Researcher: The target is the non-heme iron oxygenase ferredoxin subunit from Actinomycetota, and the binder is a nanobody. Each chain is numbered sequentially from its first residue.
Target sequence: MGADQVERGDVVEVRVDGCQLAIVRTQGDAYFAMDALCTHGRANLAEGFVDGDEIECPKHNGRFNVATGEAVAHPAKVSVRTHPCQVRDGRVEVQL
Starting nanobody: EVQLVESGGGLVQAGGSLGLSCSASGLTVSRKRNGWYRQAPGKQREFVARINRYGNTGYADTVKGRFTISRDNAKNTVYLQMNSLKPEDTAVYYCSSRDPGPDAYWGQGTLVTVSS

Predicted complex (target, then binder):
């Protein structure tokens, strides 16, 4: 996908090799890739909200660090898998 | 053909209020993620407010508590109510509409100028 297709402070869904991913672009212009489906209840993180370095699930009130996938709120530890990604030649590249 | 048309921009004094509208045709706003973004001269476009198809809202820290996004599904229109305006809110305001995927529709923008 093109890097400009995701706005700063926003998230979009992409499908790469049959995998549903959420691509986050922070206000700091950093790109991160996470599994789009929340581990509980199959909420789509691409419908959530980016807040700093965190993303909030739209259905389950979970917040996750976009770089690590780790749950931010105590006492729950429901992590989301992340994938290495980079911007190259104006495109977001994800390593699955 | 999809069109998004912003309106309501203008000149307002600091501390004032202004309401923006984004009228949509060719798509149904209640089924989309809708957002407002702004771009000040010489700066990059930045996120302002977002409403998803579930009705959940999100705001940039710089506008939280002052701006409110809403939509009227019967009029197929998205709104941005801006209160307690500051000179740093001066920008061209754009509305957007999208599915969760990377493709998005954008309006042409409406200018908001906040004078001190």
């Amino acid at each position: 996908m093109g890097a400009d297709q995701v706005e700063r402070g926003d998230v979009v869904e992409v499908r790469v090799d049959g995998c549903q991913l959420a691509i986050v672009r922070t206000q700091g212009d950093a790109y991160f890739a996470m599994d789009a489906l929340c581990t509980h209840g199959r909420a789509n993180l691409a419908e959530g909200f980016v807040d700093g370095d965190e993303i909030e699930c739209p259905k389950h009130n979970g917040r996750f660090n976009v770089a690590t996938g780790e749950a931010v709120a105590h006492p729950a530890k429901v992590s989301v898998r992340t994938h290495p990604c980079q911007v190259r030649d104006g495109r977001v590249e994800v390593q699955l | 053909e999809v069109q998004l048309v912003e309106s309501g921009g203008g000149l307002v004094q600091a501390g004032g209020s202004l309401g923006l509208s984004c009228s949509a045709s060719g798509l149904t706003v209640s089924r989309k993620r809708n957002g407002w973004y702004r771009q000040a001269p010489g700066k990059q476009r930045e996120f302002v407010a977002r409403i998803n198809r579930y009705g959940n809202t999100g705001y940039a820290d710089t506008v939280k508590g002052r701006f409110t996004i809403s939509r009227d599904n019967a009029k197929n229109t998205v709104y941005l109510q801006m209160n307690s305006l500051k000179p740093e809110d001066t920008a061209v305001y754009y509305c957007s509409s999208r599915d969760p995927g990377p493709d998005a529709y954008w309006g042409q923008g409406t200018l908001v100028t906040v004078s001190s």

Modeller: Everything said here about structure and binding is a model's reasonable guess, not a laboratory measurement.

Researcher: The first mutant is R33H + P100G + D103T. In the starting nanobody, R33 in CDR1 forms a salt bridge with target D10, hydrogen-bonds to the backbone of V11 and packs against E47. In CDR3, P100 shares a backbone-to-backbone hydrogen bond with target E13 and packs on E47, while D103 hydrogen-bonds to Q5. Does the set hurt or help binding to the target?

Modeller: It hurts, by prediction, so the starting design stays the baseline. The model doesn't place the new residues reliably, so there are no new contacts to read. Histidine is mostly uncharged at neutral pH and would probably pair less well with D10, but three substitutions arrive together and none can be blamed alone.

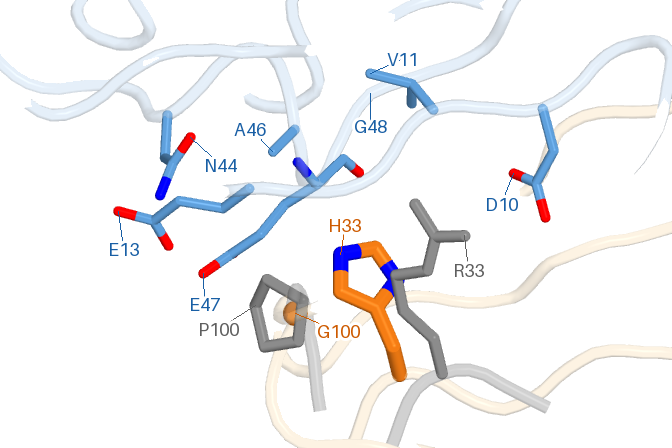
Close-up of R33H and P100G, old side chains gray and new ones orange, with target residues D10, V11, E13, N44, A46, E47, G48 in blue. Throughout, dashed lines are the polar contacts of just the one model drawn; only those that persist from model to model count as bonds in the text.

Researcher: Next is R33K + G58Q, again on the starting design. R33 has the contacts just described, and G58 in CDR2 only grazes target F49. What is the expected binding outcome?

Modeller: Probably improved binding, so K33 and Q58 enter the baseline. K33 keeps the salt bridge with D10, now hydrogen-bonds to the backbone of A46 and G48, and packs on F49. Q58 packs on F49 and hydrogen-bonds to the backbone of V50. There are costs: Y37 loses its hydrogen bond to D10, and R53 its salt bridge with E47. A likely reason for the net gain is that glutamine offers a polar side chain where glycine has none, though the pair isn't separated.

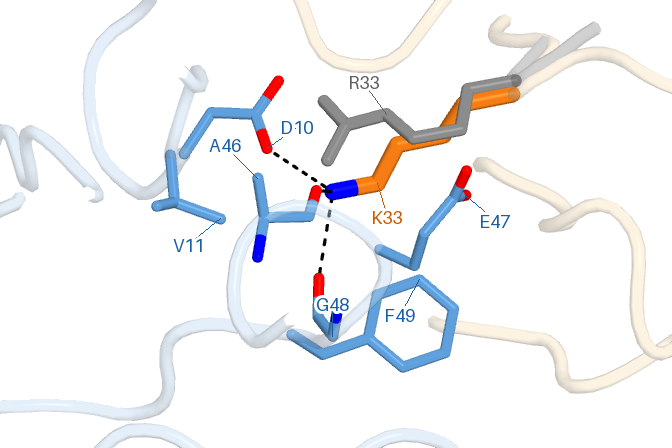
Close-up of R33K, with target residues D10, V11, A46, E47, G48 and F49.

Researcher: Now R53K alone. In the baseline, R53 in CDR2 packs on target E47. Is this a gain-of-affinity substitution?

Modeller: No, predicted affinity is about unchanged, and the baseline keeps R53. K53 still packs on E47 and adds a salt bridge with it, while Q44 loses a hydrogen bond to R8 and P102 loses its packing on V14. Arginine and lysine are both positively charged, which probably explains why either is tolerated opposite the acidic E47.

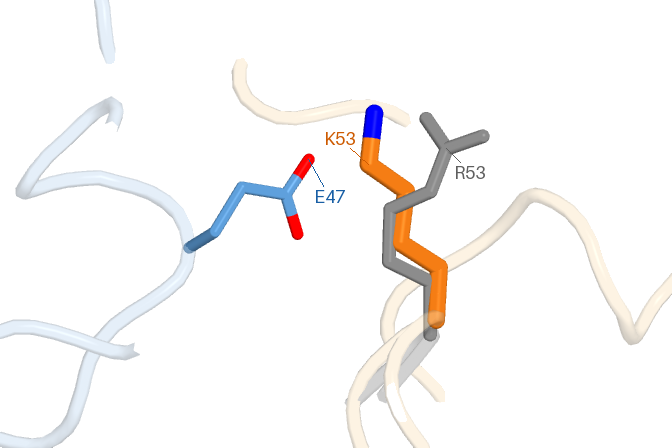
Close-up of R53K beside target residue E47.

Researcher: The next mutant is N56Q + P100V. N56 in CDR2 packs on target F49. P100 has its backbone-to-backbone hydrogen bond with E13 and packs on A46 and E47. Is this variant predicted to be the better binder?

Modeller: Yes, it is predicted better, and both substitutions join the baseline. Q56 keeps F49 and also reaches P58, packing on it and hydrogen-bonding to its backbone. V100 preserves the backbone pairing with E13 and packs on E13 as well as A46 and E47. Glutamine's longer side chain plausibly accounts for the extra reach at 56, but the two effects aren't isolated.

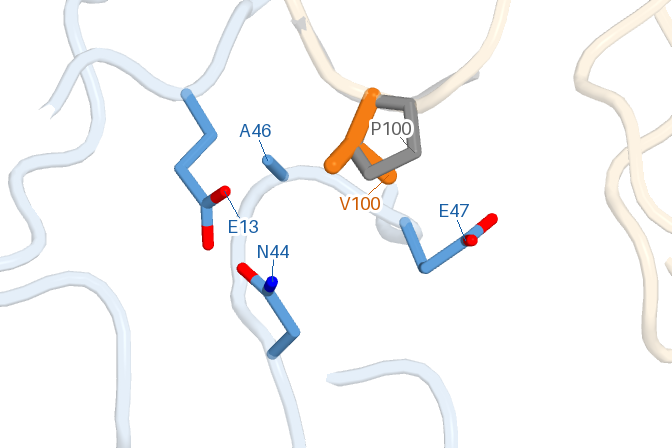
Close-up of P100V, with target residues E13, N44, A46 and E47.

Researcher: What about Q56I? Q56 now packs on target F49 and P58 and hydrogen-bonds to the P58 backbone. Is the mutant expected to keep, gain or lose binding?

Modeller: It is likely to lose binding, so Q56 stays. I56 still packs on F49 but gives up P58 entirely, and K33 stops packing on F49. Since this is a single substitution, the inference is fairly direct: isoleucine's side chain is nonpolar and cannot replace the glutamine's hydrogen bond.

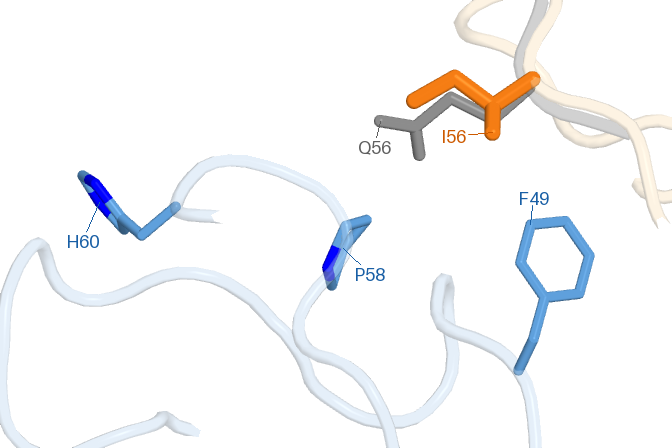
Close-up of Q56I, with target residues F49, P58 and H60.

Researcher: K33N next. K33 forms the salt bridge with target D10, hydrogen-bonds to the backbone of A46 and G48, and packs on F49. Briefly: K33N and binding?

Modeller: The substitution is predicted to impair it, and K33 remains. N33 makes only slight contact with A46 and E47. Asparagine is shorter and uncharged, so the loss of the D10 salt bridge is the probable cause.

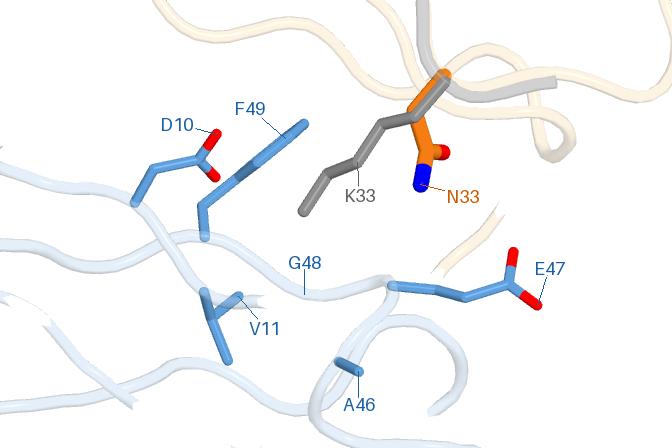
Close-up of K33N, with target residues D10, V11, A46, E47, G48 and F49.

Researcher: And K33L, at the same position with the same starting contacts? Does it hurt or help?

Modeller: It hurts, according to the prediction, and the baseline is unchanged. L33 likewise has only faint contact with A46 and E47, and R53 and Y54 both lose their packing on E47. Leucine has some bulk but no charge, which suggests that filling space here doesn't make up for losing the partner of D10.

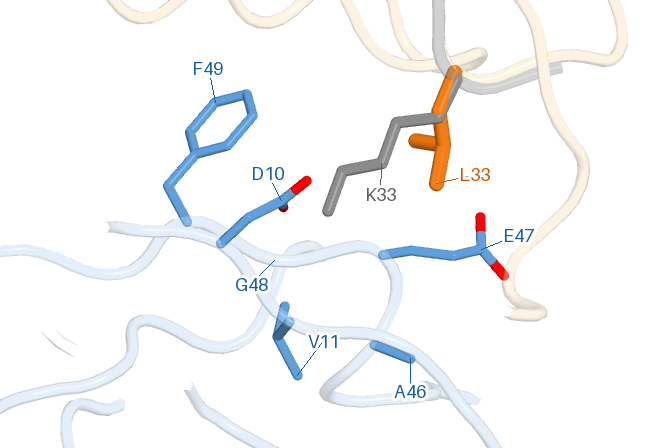
Close-up of K33L, with target residues D10, V11, A46, E47, G48 and F49.

Researcher: Then K33P + D103T. K33 is as before, and D103 in CDR3 hydrogen-bonds to target Q5. What is the expected binding outcome?

Modeller: Probably much diminished binding, so neither substitution is kept. The model gives no dependable placement for P33 or T103, so the contacts cannot explain the drop. Proline does lack the positive charge that K33 presents to D10, but the mutant doesn't separate that from the change at 103.

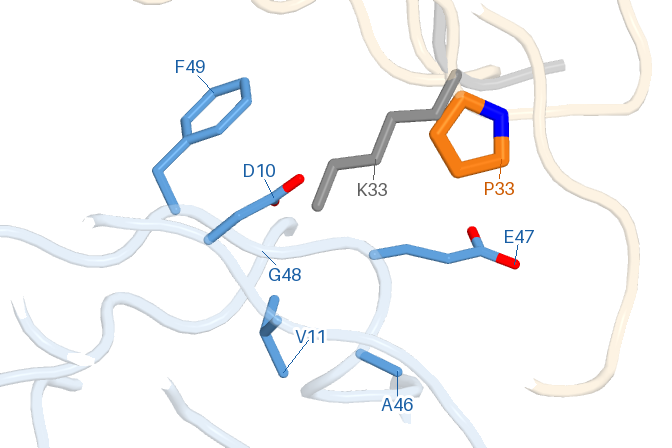
Close-up of K33P, with target residues D10, V11, A46, E47, G48 and F49.

Researcher: Now R98Q in CDR3. R98 forms a salt bridge with target D10 and hydrogen-bonds to the backbone of V11. Is this a gain-of-affinity substitution?

Modeller: Yes, affinity is predicted to improve, and Q98 enters the baseline. Yet Q98 itself does little more than brush V12. K33 keeps its salt bridge with D10 and takes up a hydrogen bond to the V11 backbone, while giving up those to A46 and G48 and its packing on F49. P102 regains V14. On balance, these contacts don't explain the gain.

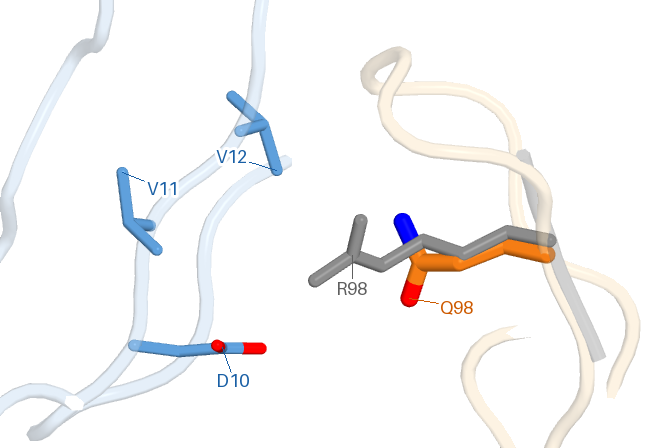
Close-up of R98Q, with target residues D10, V11 and V12.

Researcher: The next mutant is Y54M + G101Y + P102S. Y54 in CDR2 packs on target E47, P58 and K59. In CDR3, G101 lightly touches V12 and E13, and P102 packs on Q5 and V14. Is this variant predicted to be the better binder?

Modeller: No, it is predicted far worse, and the baseline holds. None of the three new residues is placed with any certainty, so there is no contact-based explanation. The mutant replaces an aromatic ring at 54 and puts a large side chain at 101, but it can't show which change matters.

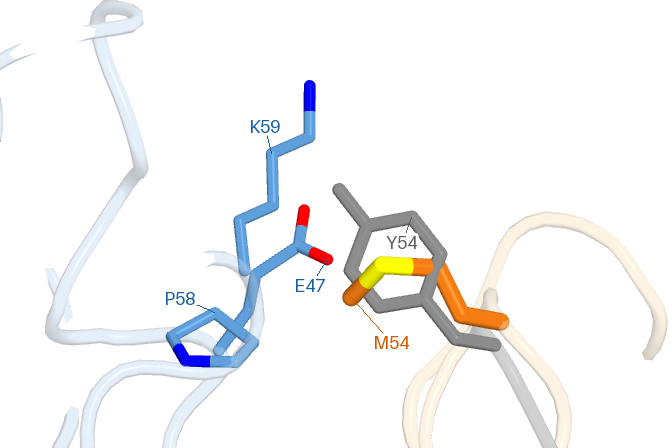
Close-up of Y54M, with target residues E47, P58 and K59.

Researcher: R53H + Q98R comes next. R53 packs on target E47 and forms a salt bridge with it; Q98 barely meets V12. Is binding expected to be kept, gained or lost?

Modeller: Binding is likely to be lost, so R53 and Q98 stay. H53 still packs on E47 and hydrogen-bonds to it through both side chain and backbone. R98 restores the salt bridge with D10 and the hydrogen bond to the V11 backbone. One possible reason for the loss is that histidine, mostly neutral, answers E47's charge less well than arginine, but Q98R changes at the same time.

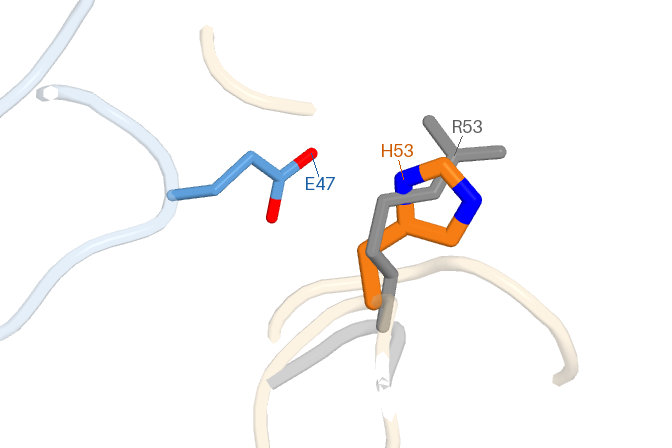
Close-up of R53H beside target residue E47.

Researcher: Now K33R + Q98R + V100R. K33 has the salt bridge with target D10 and the hydrogen bond to the V11 backbone, and Q98 touches little. V100 has the backbone pairing with E13 and packs on E13, A46 and E47. Briefly: this mutant and binding?

Modeller: It is predicted to improve binding by a large margin, and all three arginines enter the baseline. R33 keeps D10 and hydrogen-bonds to the backbone of E47 and G48. R98 forms a salt bridge with D10 and hydrogen-bonds to the V11 backbone. R100 keeps V100's contacts, adds packing on N44, and forms salt bridges with both E13 and E47. More positive charge facing acidic residues is the likely reason, though the three contributions can't be divided.

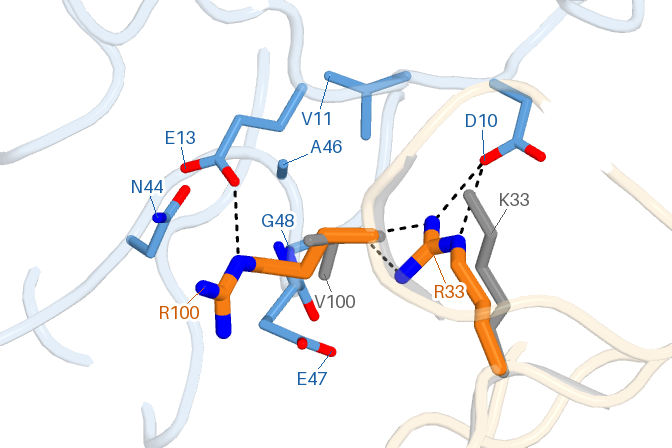
Close-up of K33R and V100R, with target residues D10, V11, E13, N44, A46, E47 and G48.

Researcher: Next, R53L + Y54L. R53 packs on and salt-bridges target E47, and Y54 packs on E47, P58 and K59. Does the pair hurt or help?

Modeller: It hurts badly, by prediction, and the baseline stays put. L53 hardly meets E47, and L54 hardly meets P58. The pair removes both a positive charge and an aromatic ring, a plausible joint cause that this mutant can't split.

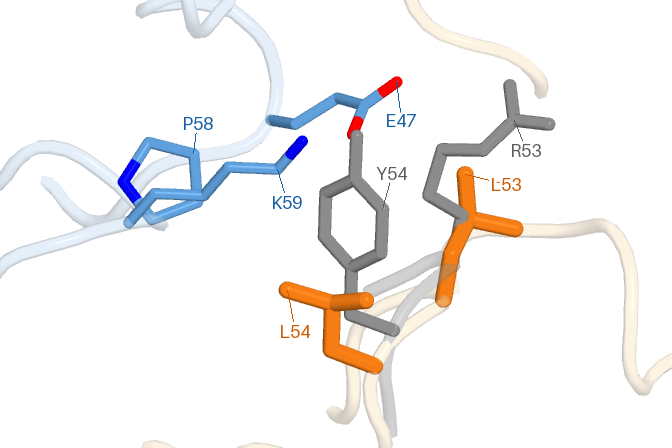
Close-up of R53L and Y54L, with target residues E47, P58 and K59.

Researcher: R53M + Q58R, then. R53 is as before, and Q58 packs on target F49 and hydrogen-bonds to the V50 backbone. What is the expected binding outcome?

Modeller: Probably strongly diminished binding, so neither is adopted. M53 packs on E47 without a salt bridge. R58 keeps F49 and gains a salt bridge with E56, but loses the V50 hydrogen bond. Elsewhere, R33 loses its hydrogen bonds to the backbone of E47 and G48, and R50 the one to G9. Methionine's lack of charge opposite E47 probably contributes, but the share of each substitution is unknown.

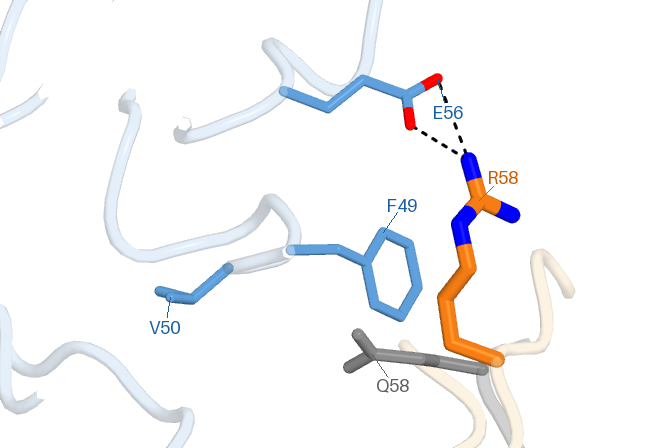
Close-up of Q58R, with target residues F49, V50 and E56.

Researcher: What about R50H + Y54K? R50 in CDR2 forms a salt bridge with target D10, packs on D10 and F49, and hydrogen-bonds to the G9 backbone. Y54 packs on E47, P58 and K59. Is this a gain-of-affinity mutant?

Modeller: No, it is predicted to reduce affinity greatly, and the baseline is retained. H50 still packs on D10 and F49 but loses the salt bridge and the G9 hydrogen bond. K54 finds no stable partner on the target, and R53 no longer packs on E47. Lysine at 54 also brings a positive charge towards the target's own K59, a likely mismatch, though the two substitutions aren't tested apart.

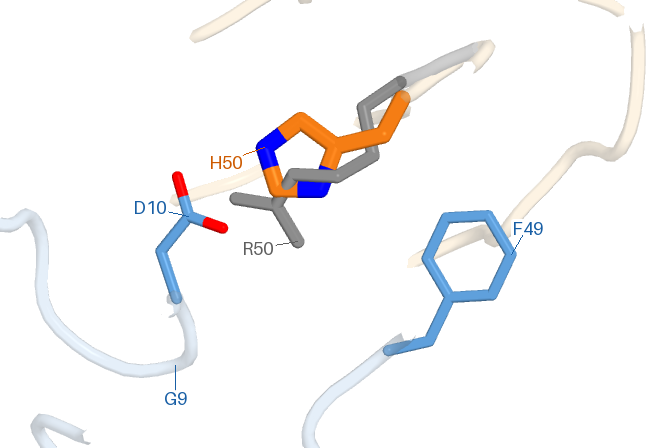
Close-up of R50H, with target residues G9, D10 and F49.

Researcher: Now R53S + Y54F + R100T. R53 and Y54 have the contacts already given. R100 pairs with target E13 backbone to backbone, packs on E13, N44, A46 and E47, and salt-bridges E13 and E47. Is this variant predicted to be the better binder?

Modeller: No, it is predicted worse, so all three original residues stay. F54 keeps the packing on E47, P58 and K59. S53 hydrogen-bonds to E47, and T100 keeps the backbone pairing and hydrogen-bonds to E13, but neither forms a salt bridge. Losing two positive charges near E13 and E47 is the probable reason, without a clean split between them.

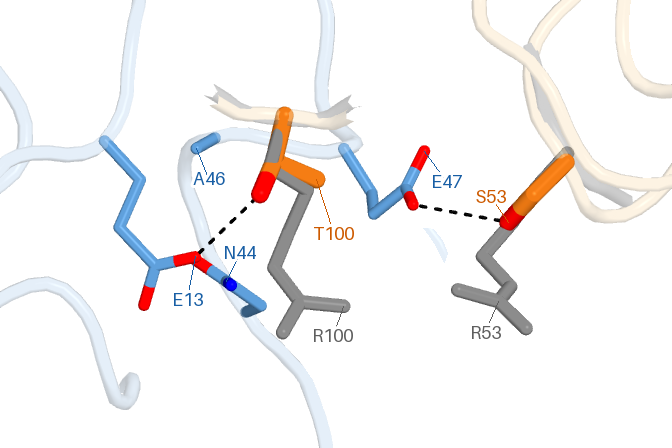
Close-up of R53S and R100T, with target residues E13, N44, A46 and E47.

Researcher: And G101W? G101 lightly touches target V12 and E13. Is the mutant expected to keep, gain or lose binding?

Modeller: It is likely to lose binding heavily, and G101 stays. W101 packs on M1, Q5 and V14, hydrogen-bonds to Q5 and pairs with E13 backbone to backbone. But R100 loses its own backbone pairing and salt bridge with E13, and D99 comes close to the like-charged E47. The large tryptophan probably gains its contacts at its neighbours' expense.

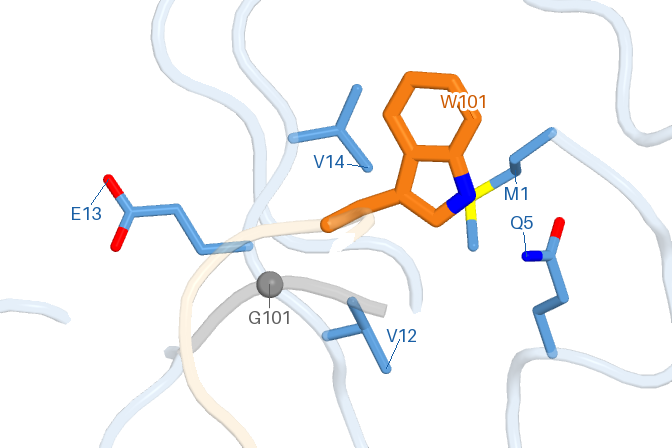
Close-up of G101W, with target residues M1, Q5, V12, E13 and V14.

Researcher: Which design stands as the overall best?

Modeller: The K33R + Q98R + V100R mutant, predicted to bind far better than the start. Since 33 and 98 are arginine again, its net differences from the start are N56Q, G58Q and P100R.
Best design: EVQLVESGGGLVQAGGSLGLSCSASGLTVSRKRNGWYRQAPGKQREFVARINRYGQTQYADTVKGRFTISRDNAKNTVYLQMNSLKPEDTAVYYCSSRDRGPDAYWGQGTLVTVSS

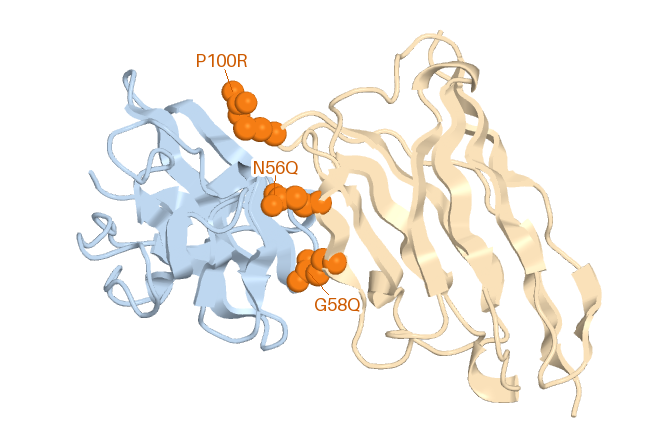
The whole complex, target in pale blue and binder in pale orange, with the side chains that differ from the start as orange spheres.

Researcher: So what does this target want from a binder?

Modeller: The predictions favor positive charge set against an acidic patch. Target D10 is met by binder residues 33, 50 and 98, E47 by 53 and 100, and E13 by 100. At 33, lysine and arginine both serve, while asparagine and leucine each lose binding on their own. At 53, lysine matches arginine; every mutant with histidine, leucine, methionine or serine there is predicted worse, though always alongside other changes. Arginine at 100 belongs to the strongest mutant but isn't tested alone. Position 98 depends on context: glutamine helps beside K33, yet arginine is part of the best set beside R33.

Around F49 to K59, the predictions favor glutamine at 56, where isoleucine alone is worse, and probably glutamine at 58. An aromatic ring at 54 looks suitable: phenylalanine keeps tyrosine's packing, while the mutants with leucine, lysine or methionine all fall far behind, again in combinations. Position 101 is best left small, since tryptophan alone costs a great deal. R45, Y37 and W106 sit near target E7, but they go untested. The main things to avoid are neutral side chains opposite D10 and E47, and bulk at 101; a new contact is no guarantee of better predicted binding.